The binder covers a surface of an NAD(P)-binding domain-containing protein where glycine-rich loops and short strands meet a helical patch of hydrophobic and basic side chains. All structures and binding effects described here are computed, not measured.

Target sequence: MKTIAIFGANRGLGLAMVKHYVQQNYSVIAMVRNPEKATELAELNVKIIQCDAVNQADVQYAVSCLPKDAIVISGMGSFQAQQSVDYIGHRYLIDALEEQEIQRFLMVTSLGCGDSWPMLSDRAKAVFGAAVREKSLAESWLQTSQLAYTIVRPGGLKDGESTGSAEIYQNEEVHGLINRSDVAVITERLLNDDTSIGQIYASVDPTLSY

The starting design is a 77-residue minibinder with three helices and a C-terminal tail: MSEDDKRVKAEAERIVAENTVDNYSFSFQMELVARLKRIQENAEAAGDTALAAEMKRLLQQLTALVRAQIARGGPGH

Modelled complex:
């Protein structure tokens, strides 16, 4: 049984990923900042490790608890640009994974990161750009690491049942929405495909509308 | 306006009426702002100055809520 360690697992995307991998019969370890507030996770009967990702010692400890062949997924993200989990939390995680020789890591960021920055309008850059730049720094830290990494840049995340219609894209501008449940499906597909190592994918569901 | 545009505008109006973006992901808010801006630009190009002005006000209201959430912080995914 493969071990999946999920950071940022308490709510939103991280929780959707925990639910998906539990349903797919993986051994799931969920890292959360505040375990006593993680009531939905407790009902899923998964191992929970306390980890405040902007505390380096917490991250080092959480990673030290993982088997060497664990697959790690980050669903961490925040609105706040400075001292946010987006850059420093991911930097601590990447560094700890390298130190512990855990190889496989998938990081979820967003459209507009890295080389997709030009797709953002001037207004989007003015409002969201600082946080997007933090996520882009995390992408750069990962891309220069020793890890067998994959990066997924989803479109607008919302809740909903899996549609099975989400797509992945490379080398083109895409816009759209995607259910968190389908991001989880996409992550599993990519993690089981060795050609995804060292790759960056955009992902939207072209069938979703507002 | 297309039916998609009407749905986008209605969603933004609902969020402004609720006076909060807290139930929406960072990436959802970003996509919504992009779509509203497209509607405004198309209205300007079509000479529909009333719709363009309405969209500008809606964008200003929505982005004020977004900036407030960014200042508070919190999980974005």
């Amino acid at each position: 049984m493969k071990t999946i360690a999920i950071f940022g697992a308490n709510r939103g995307l991280g929780l959707a990923m925990v639910k998906h991998y539990v349903q797919q019969n993986y051994s799931v370890i969920a890292m959360v900042r505040n375990p006593e507030k993680a009531t939905e996770l407790a009902e899923l009967n998964v191992k929970i490790i306390q980890c405040d990702a902007v505390n380096q010692a917490d991250v080092q400890y959480a990673v030290s608890c993982l088997p060497k062949d664990a697959i790690v997924i980050s669903g961490m993200g925040s609105f706040q640009a400075q001292q946010s989990v987006d850059y420093i939390g991911h930097r601590y995680l990447i560094d700890a994974l390298e130190e512990q020789e855990i190889q496989r890591f998938l990081m979820v960021t967003s459209l507009g990161c890295g080389d997709s920055w030009p797709m953002l309008s001037d207004r989007a850059k003015a409002v969201f750009g600082a946080a997007v730049r933090e996520k882009s720094l995390a992408e750069s830290w990962l891309q220069t690491s020793q890890l067998a990494y994959t990066i997924v840049r989803p479109g607008g995340l919302k809740d909903g049942e899996s549609t099975g219609s989400a797509e992945i894209y490379q080398n083109e501008e895409v816009h759209g929405l995607i259910n968190r449940s389908d991001v989880a499906v996409i992550t599993e597909r990519l993690l089981n495909d060795d050609t995804s190592i060292g790759q960056i994918y955009a992902s939207v569901d072209p069938t979703l509308s507002y | 306006m297309s039916e998609d545009d009407k749905r986008v505008k209605a969603e933004a109006e609902r969020i402004v009426a609720e006076n909060t973006v807290d139930n929406y992901s960072f990436s959802f808010q970003m996509e919504l702002v992009a779509r509203l801006k497209r509607i405004q630009e198309n209205a300007e190009a079509a000479g529909d100055t009333a719709l363009a002005a309405e969209m500008k006000r809606l964008l200003q209201q929505l982005t004020a809520l977004v900036r407030a959430q960014i200042a508070r912080g919190g999980p974005g995914h």

Each mutant is built from and compared with the reference, the best design so far, which is initially the starting design. All changes are in the binder.

## Mutant 1: Gly73Lys

Gly73, in the tail, only grazes target Phe79 and Gln80. As a variant of the reference, Gly73Lys is predicted to be a much weaker binder. No reliable bound structure emerges, but the tail may need glycine's small size or flexibility here.

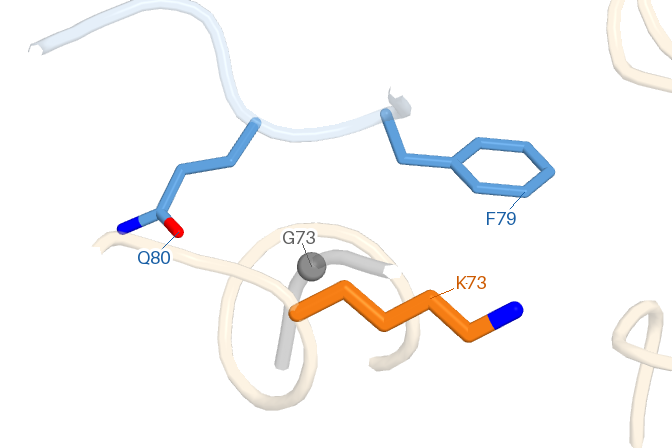
Gly73Lys overlaid on the reference pose near target Phe79 and Gln80, with the old side chain gray, the new one orange and target residues blue. Each close-up shows one of several predicted models, with close polar atoms joined by dashes; the description keeps to bonds found in a majority of the models.

## Mutant 2: Glu31Thr, Pro75Glu, His77Leu

Glu31, in helix 2, rests against target His175 and hydrogen-bonds to the Gly176 backbone. In the tail, Pro75 touches target Arg11, while His77 hydrogen-bonds with target Leu13, Met76, Val108 and Arg180. The computed call for these changes is that binding is sharply down.

Glu75 forms a salt bridge with target Arg11, but Thr31 makes little contact and Leu77 keeps none of the histidine's hydrogen bonds. The losses may outweigh the new pairing, though no single change can be blamed.

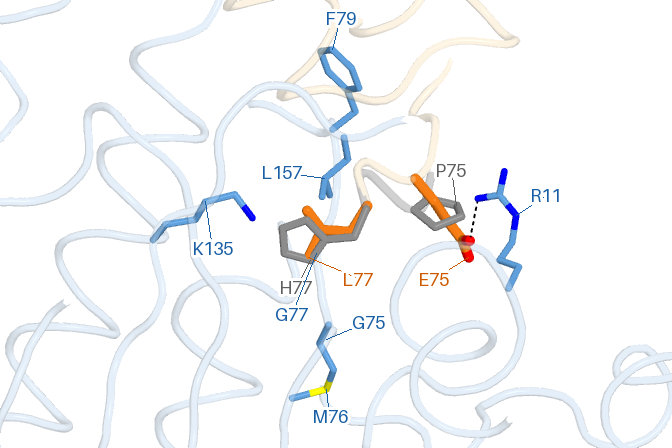
His77Leu and Pro75Glu with target Arg11, Gly75, Met76 and Gly77.

## Mutant 3: Phe26Leu

Phe26, in helix 2, nestles among target Phe79, Phe128, Ala131, Val132 and Lys135. Engineered into the reference, Phe26Leu roughly preserves predicted binding and is not retained. Leucine reaches only the two phenylalanines, suggesting that they are the partners that matter most.

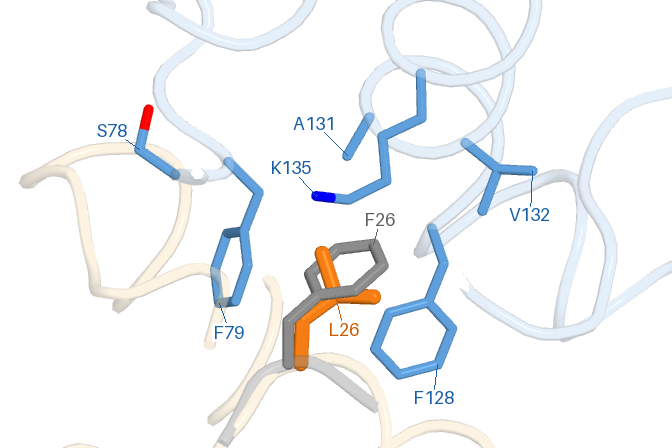
Phe26Leu with target Phe79, Phe128, Ala131, Val132 and Lys135.

## Mutant 4: Glu31Gln

Glu31Gln removes the charge from the residue contacting target His175 and Gly176. The takeaway is that modelled binding deteriorates greatly. The mutant cannot be placed on the target with confidence, so contacts do not explain the drop.

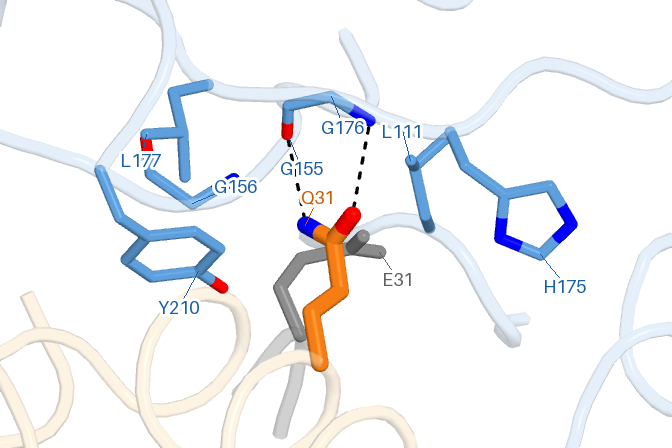
Glu31Gln with target Gly155, Gly156, His175 and Gly176.

## Mutant 5: Glu31Leu

Glu31Leu puts a hydrophobic side chain at the same position, beside target His175 and Gly176. It likely leaves complex formation about as favorable as before, and is not kept.

Leu31 only brushes the target, while binder Val66 gains contact with target Phe79, and binder His77 with target Val108 and Thr109. Some other contacts lapse. A charge at position 31 thus seems dispensable, and why glutamine fares so differently is unclear.

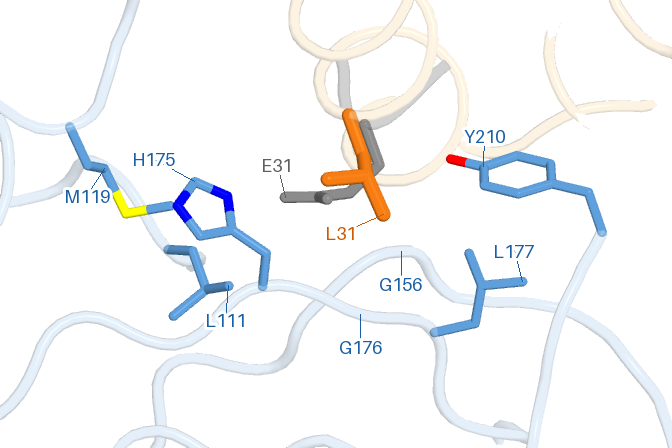
Glu31Leu with target Gly156, His175, Gly176 and Tyr210.

## Mutant 6: Val66Glu

Val66, in helix 3, lies against target Val127 and Phe128. Val66Glu is expected to be a far weaker binder than the reference.

Glu66 forms a salt bridge with target Arg123 and still touches Phe128, but both it and binder Arg67 lose target Val127. Placing a charge against this hydrophobic patch probably costs more than the salt bridge returns.

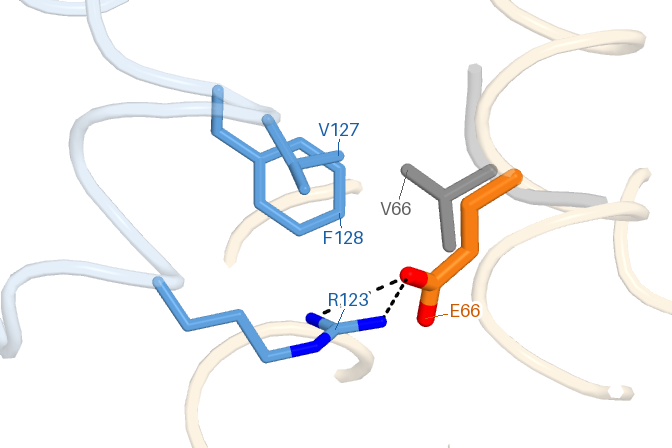
Val66Glu with target Arg123, Val127 and Phe128.

## Mutant 7: Ser27Thr

Ser27, in helix 2, hydrogen-bonds to the target backbone at Gly155 and Leu157. For Ser27Thr, predicted binding is steeply down. There is no dependable bound arrangement to inspect. The extra methyl group may be awkward in this particular design, but that need not be a general size limit.

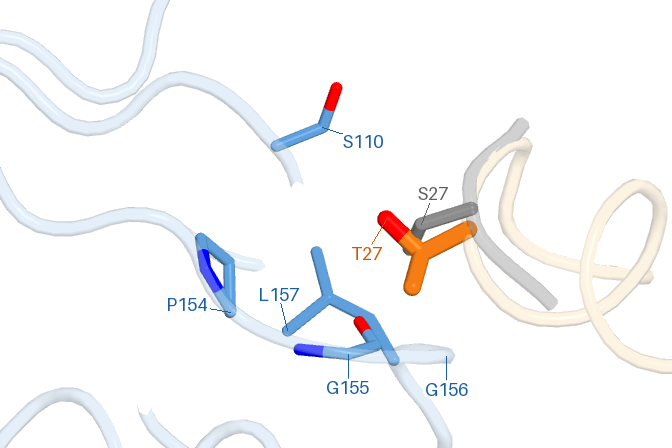
Ser27Thr overlaid on the reference pose near target Gly155, Gly156 and Leu157.

## Mutant 8: Gln29Leu, Ile70Leu, His77Gln

Gln29 in helix 2 touches target Phe128, Ile70 in helix 3 meets target Phe79 and Val127, and His77 ties the tail to the region around target Met76. Engineered into the reference, these changes greatly loosen modelled binding. No convincing complex results, and their individual effects cannot be separated.

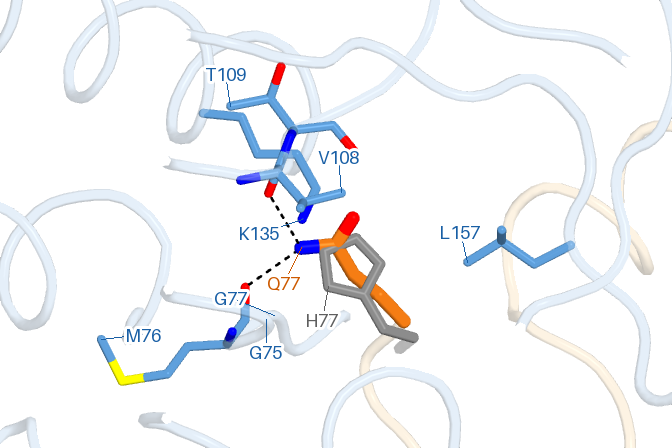
His77Gln with target Gly75, Met76, Val108 and Lys135.

## Mutant 9: Asp4Gln, Phe28Arg, Ala71Tyr

Asp4 in helix 1 and Ala71 in helix 3 skim target Ser209 and Gln80, respectively. Phe28 in helix 2 sits against target Gly156, Leu177 and Tyr210. This combination is predicted to strongly disfavor complex formation.

The bound position is uncertain. Putting arginine into a largely nonpolar contact is a plausible cause, but that change is not tested alone.

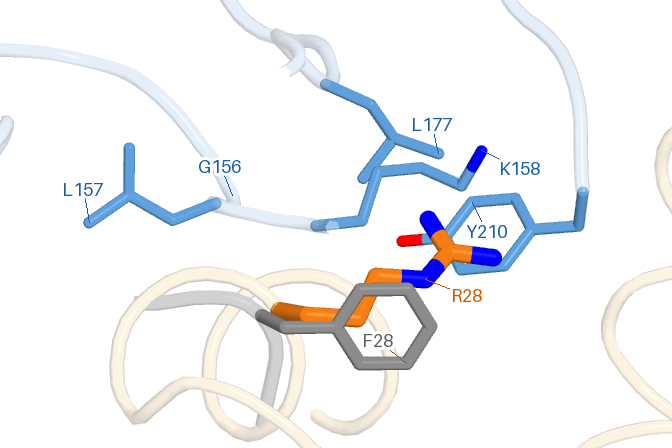
Phe28Arg overlaid on the reference pose near target Gly156, Lys158, Leu177 and Tyr210.

## Mutant 10: Lys56Glu

Lys56, in helix 3, makes no lasting contact with the target. Lys56Glu likely favors complex formation by a wide margin, and this mutant becomes the reference.

Glu56 forms a salt bridge with target Arg123, so charge complementarity probably drives the gain. Farther along the helix, binder Ile70 trades target Val127 for Gln80 and Ala81.

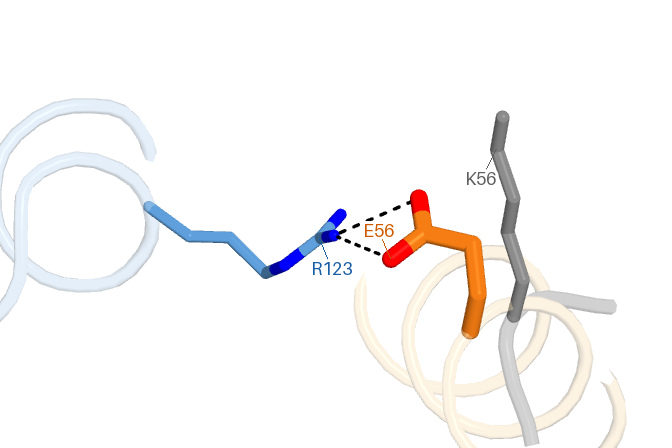
Lys56Glu with target Arg123.

## Mutant 11: Glu11Leu, Ala34Tyr, Lys37Glu

Glu11, in helix 1, leans on target Tyr210. In helix 2, Ala34 scarcely reaches target His175, and Lys37 has no stable target partner in the current reference. The triple mutant is predicted to be a stronger binder and becomes the reference, with Glu56 carried along.

Leu11 keeps the contact with target Tyr210, and Tyr34 settles against target His175. Glu37 hydrogen-bonds to target Ser121 and pairs with Arg123. Both added packing and charge pairing may help, but their shares are unknown.

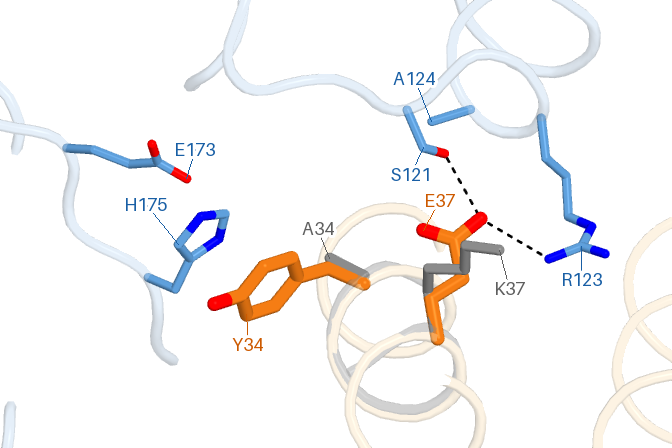
Lys37Glu and Ala34Tyr with target Ser121, Arg123 and His175.

## Mutant 12: Phe26Met, Ser27Thr, His77Gln

Phe26 occupies the hydrophobic patch around target Phe128, while Ser27 and His77 hydrogen-bond to the target backbone. The computed call is that binding is essentially flat, so the reference stands.

Met26 retains most of the packing, Thr27 keeps serine's hydrogen bonds, and Gln77 bonds with target Leu13, Gly75, Met76, Lys135 and Arg180. Ser27Thr is tolerated here, unlike in mutant 7, perhaps because of the changes carried forward or its two companions.

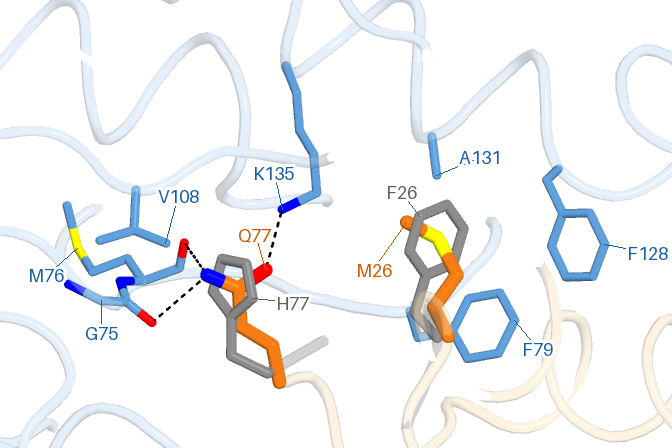
His77Gln and Phe26Met with target Gly75, Met76, Phe79, Phe128 and Lys135.

## Mutant 13: Ser27Glu, Met30Glu, Arg35Pro

All three positions lie in helix 2. Ser27 bonds to target Gly155 and Leu157, Met30 touches target Phe128 and Val132, and Arg35 lies against target Tyr210. The takeaway is that predicted binding deteriorates severely.

No trustworthy complex is obtained. Burying acidic groups and disrupting the helix with proline could each contribute.

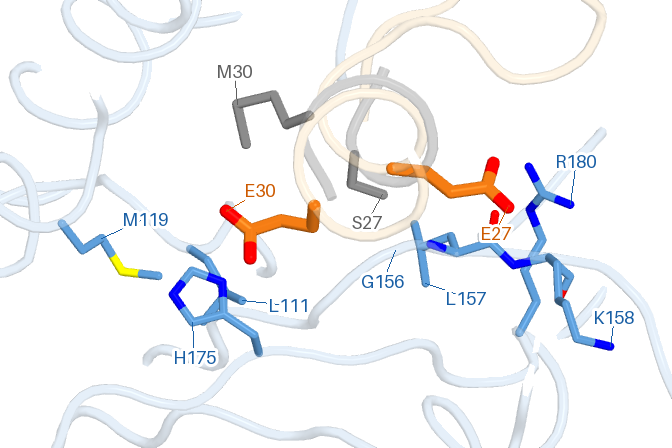
Met30Glu and Ser27Glu overlaid on the reference pose near target Leu111, Met119, Gly156 and Leu157.

## Mutant 14: Ser27Met, Phe28Tyr, Arg35Asn

These changes replace the backbone-bonding Ser27 along with Phe28 and Arg35, which both touch target Tyr210. Engineered into the reference, they approximately preserve modelled binding and are not adopted.

Met27 fits against target Ser110, Gly156 and Leu157, Tyr28 keeps phenylalanine's partners, and Asn35 hydrogen-bonds to target Tyr210. The new contacts may offset the loss of serine's hydrogen bonds.

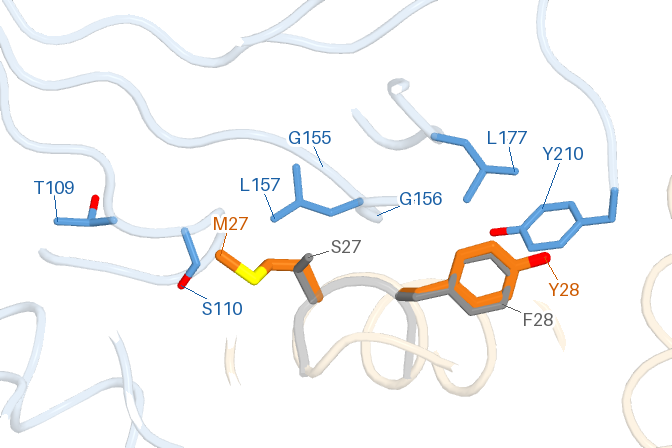
Phe28Tyr and Ser27Met with target Ser110, Gly156, Leu157, Leu177 and Tyr210.

## Mutant 15: Gln69Arg

Gln69, in helix 3, rests on target Phe79. Gln69Arg likely has little effect on complex formation, and the reference is unchanged. Arginine keeps the same contact, suggesting that either long side chain can cover the ring.

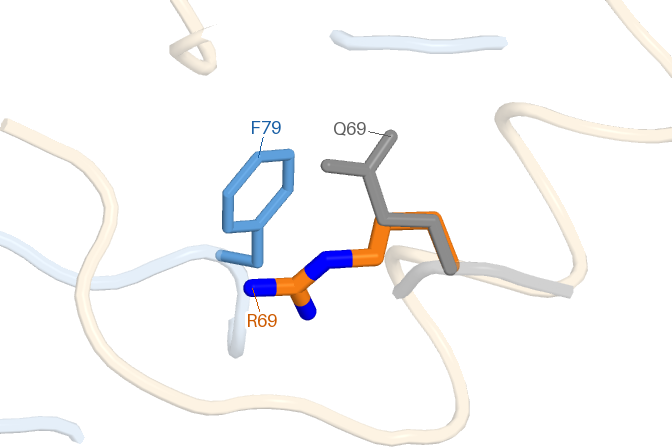
Gln69Arg with target Phe79.

## Mutant 16: Phe26Met

Phe26Met, now alone, replaces the ring that contacts target Phe79, Phe128, Ala131, Val132 and Lys135. The mutant is predicted to be about as effective a binder as the reference, which stays in place. Methionine loses only Val132, so an aromatic ring appears unnecessary here.

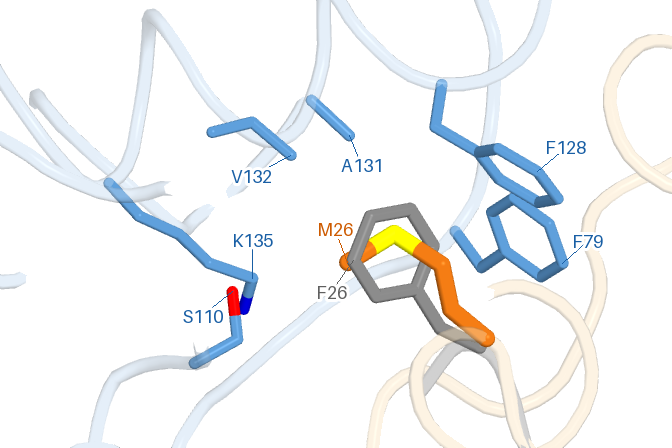
Phe26Met with target Phe79, Phe128, Ala131, Val132 and Lys135.

## Overall result

The best design is mutant 11, which carries Glu11Leu, Ala34Tyr, Lys37Glu and Lys56Glu. It is predicted to bind far better than the starting design, and its interface is modelled with confidence.

Its sequence is: MSEDDKRVKALAERIVAENTVDNYSFSFQMELVYRLERIQENAEAAGDTALAAEMERLLQQLTALVRAQIARGGPGH

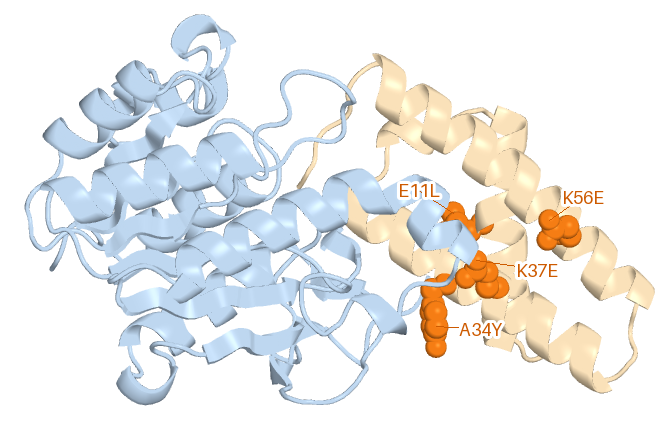
The whole final complex, with the target pale blue, the binder pale orange and side chains that differ from the start as orange spheres.

## What the target wants

The predictions favor acidic side chains within reach of target Arg123. The clearest case is binder Glu56. Glu37 reaches the same arginine, but its benefit is seen only together with Leu11 and Tyr34, which contact target Tyr210 and His175, respectively.

They also favor hydrophobic residues at binder positions 26, 30 and 66, covering the patch formed by target Phe79, Val127, Phe128 and Val132. Position 26 accepts phenylalanine, leucine or methionine, and an aromatic ring at position 28 appears to suit target Leu177 and Tyr210. Binder Ser27 and His77 supply hydrogen bonds to the target backbone. Threonine or methionine at 27 and glutamine at 77 are tolerated, but only in combinations built on the improved design.

The predictions argue against glutamate at binder position 66, lysine in place of Gly73, and glutamine at 31, although leucine is tolerated there. Less certainly, because the changes come in groups, they disfavor charges at 27, 28 and 30, proline within helix 2, and leucine at 77. A new salt bridge appears most useful when it sacrifices no hydrophobic or hydrogen-bonding anchor.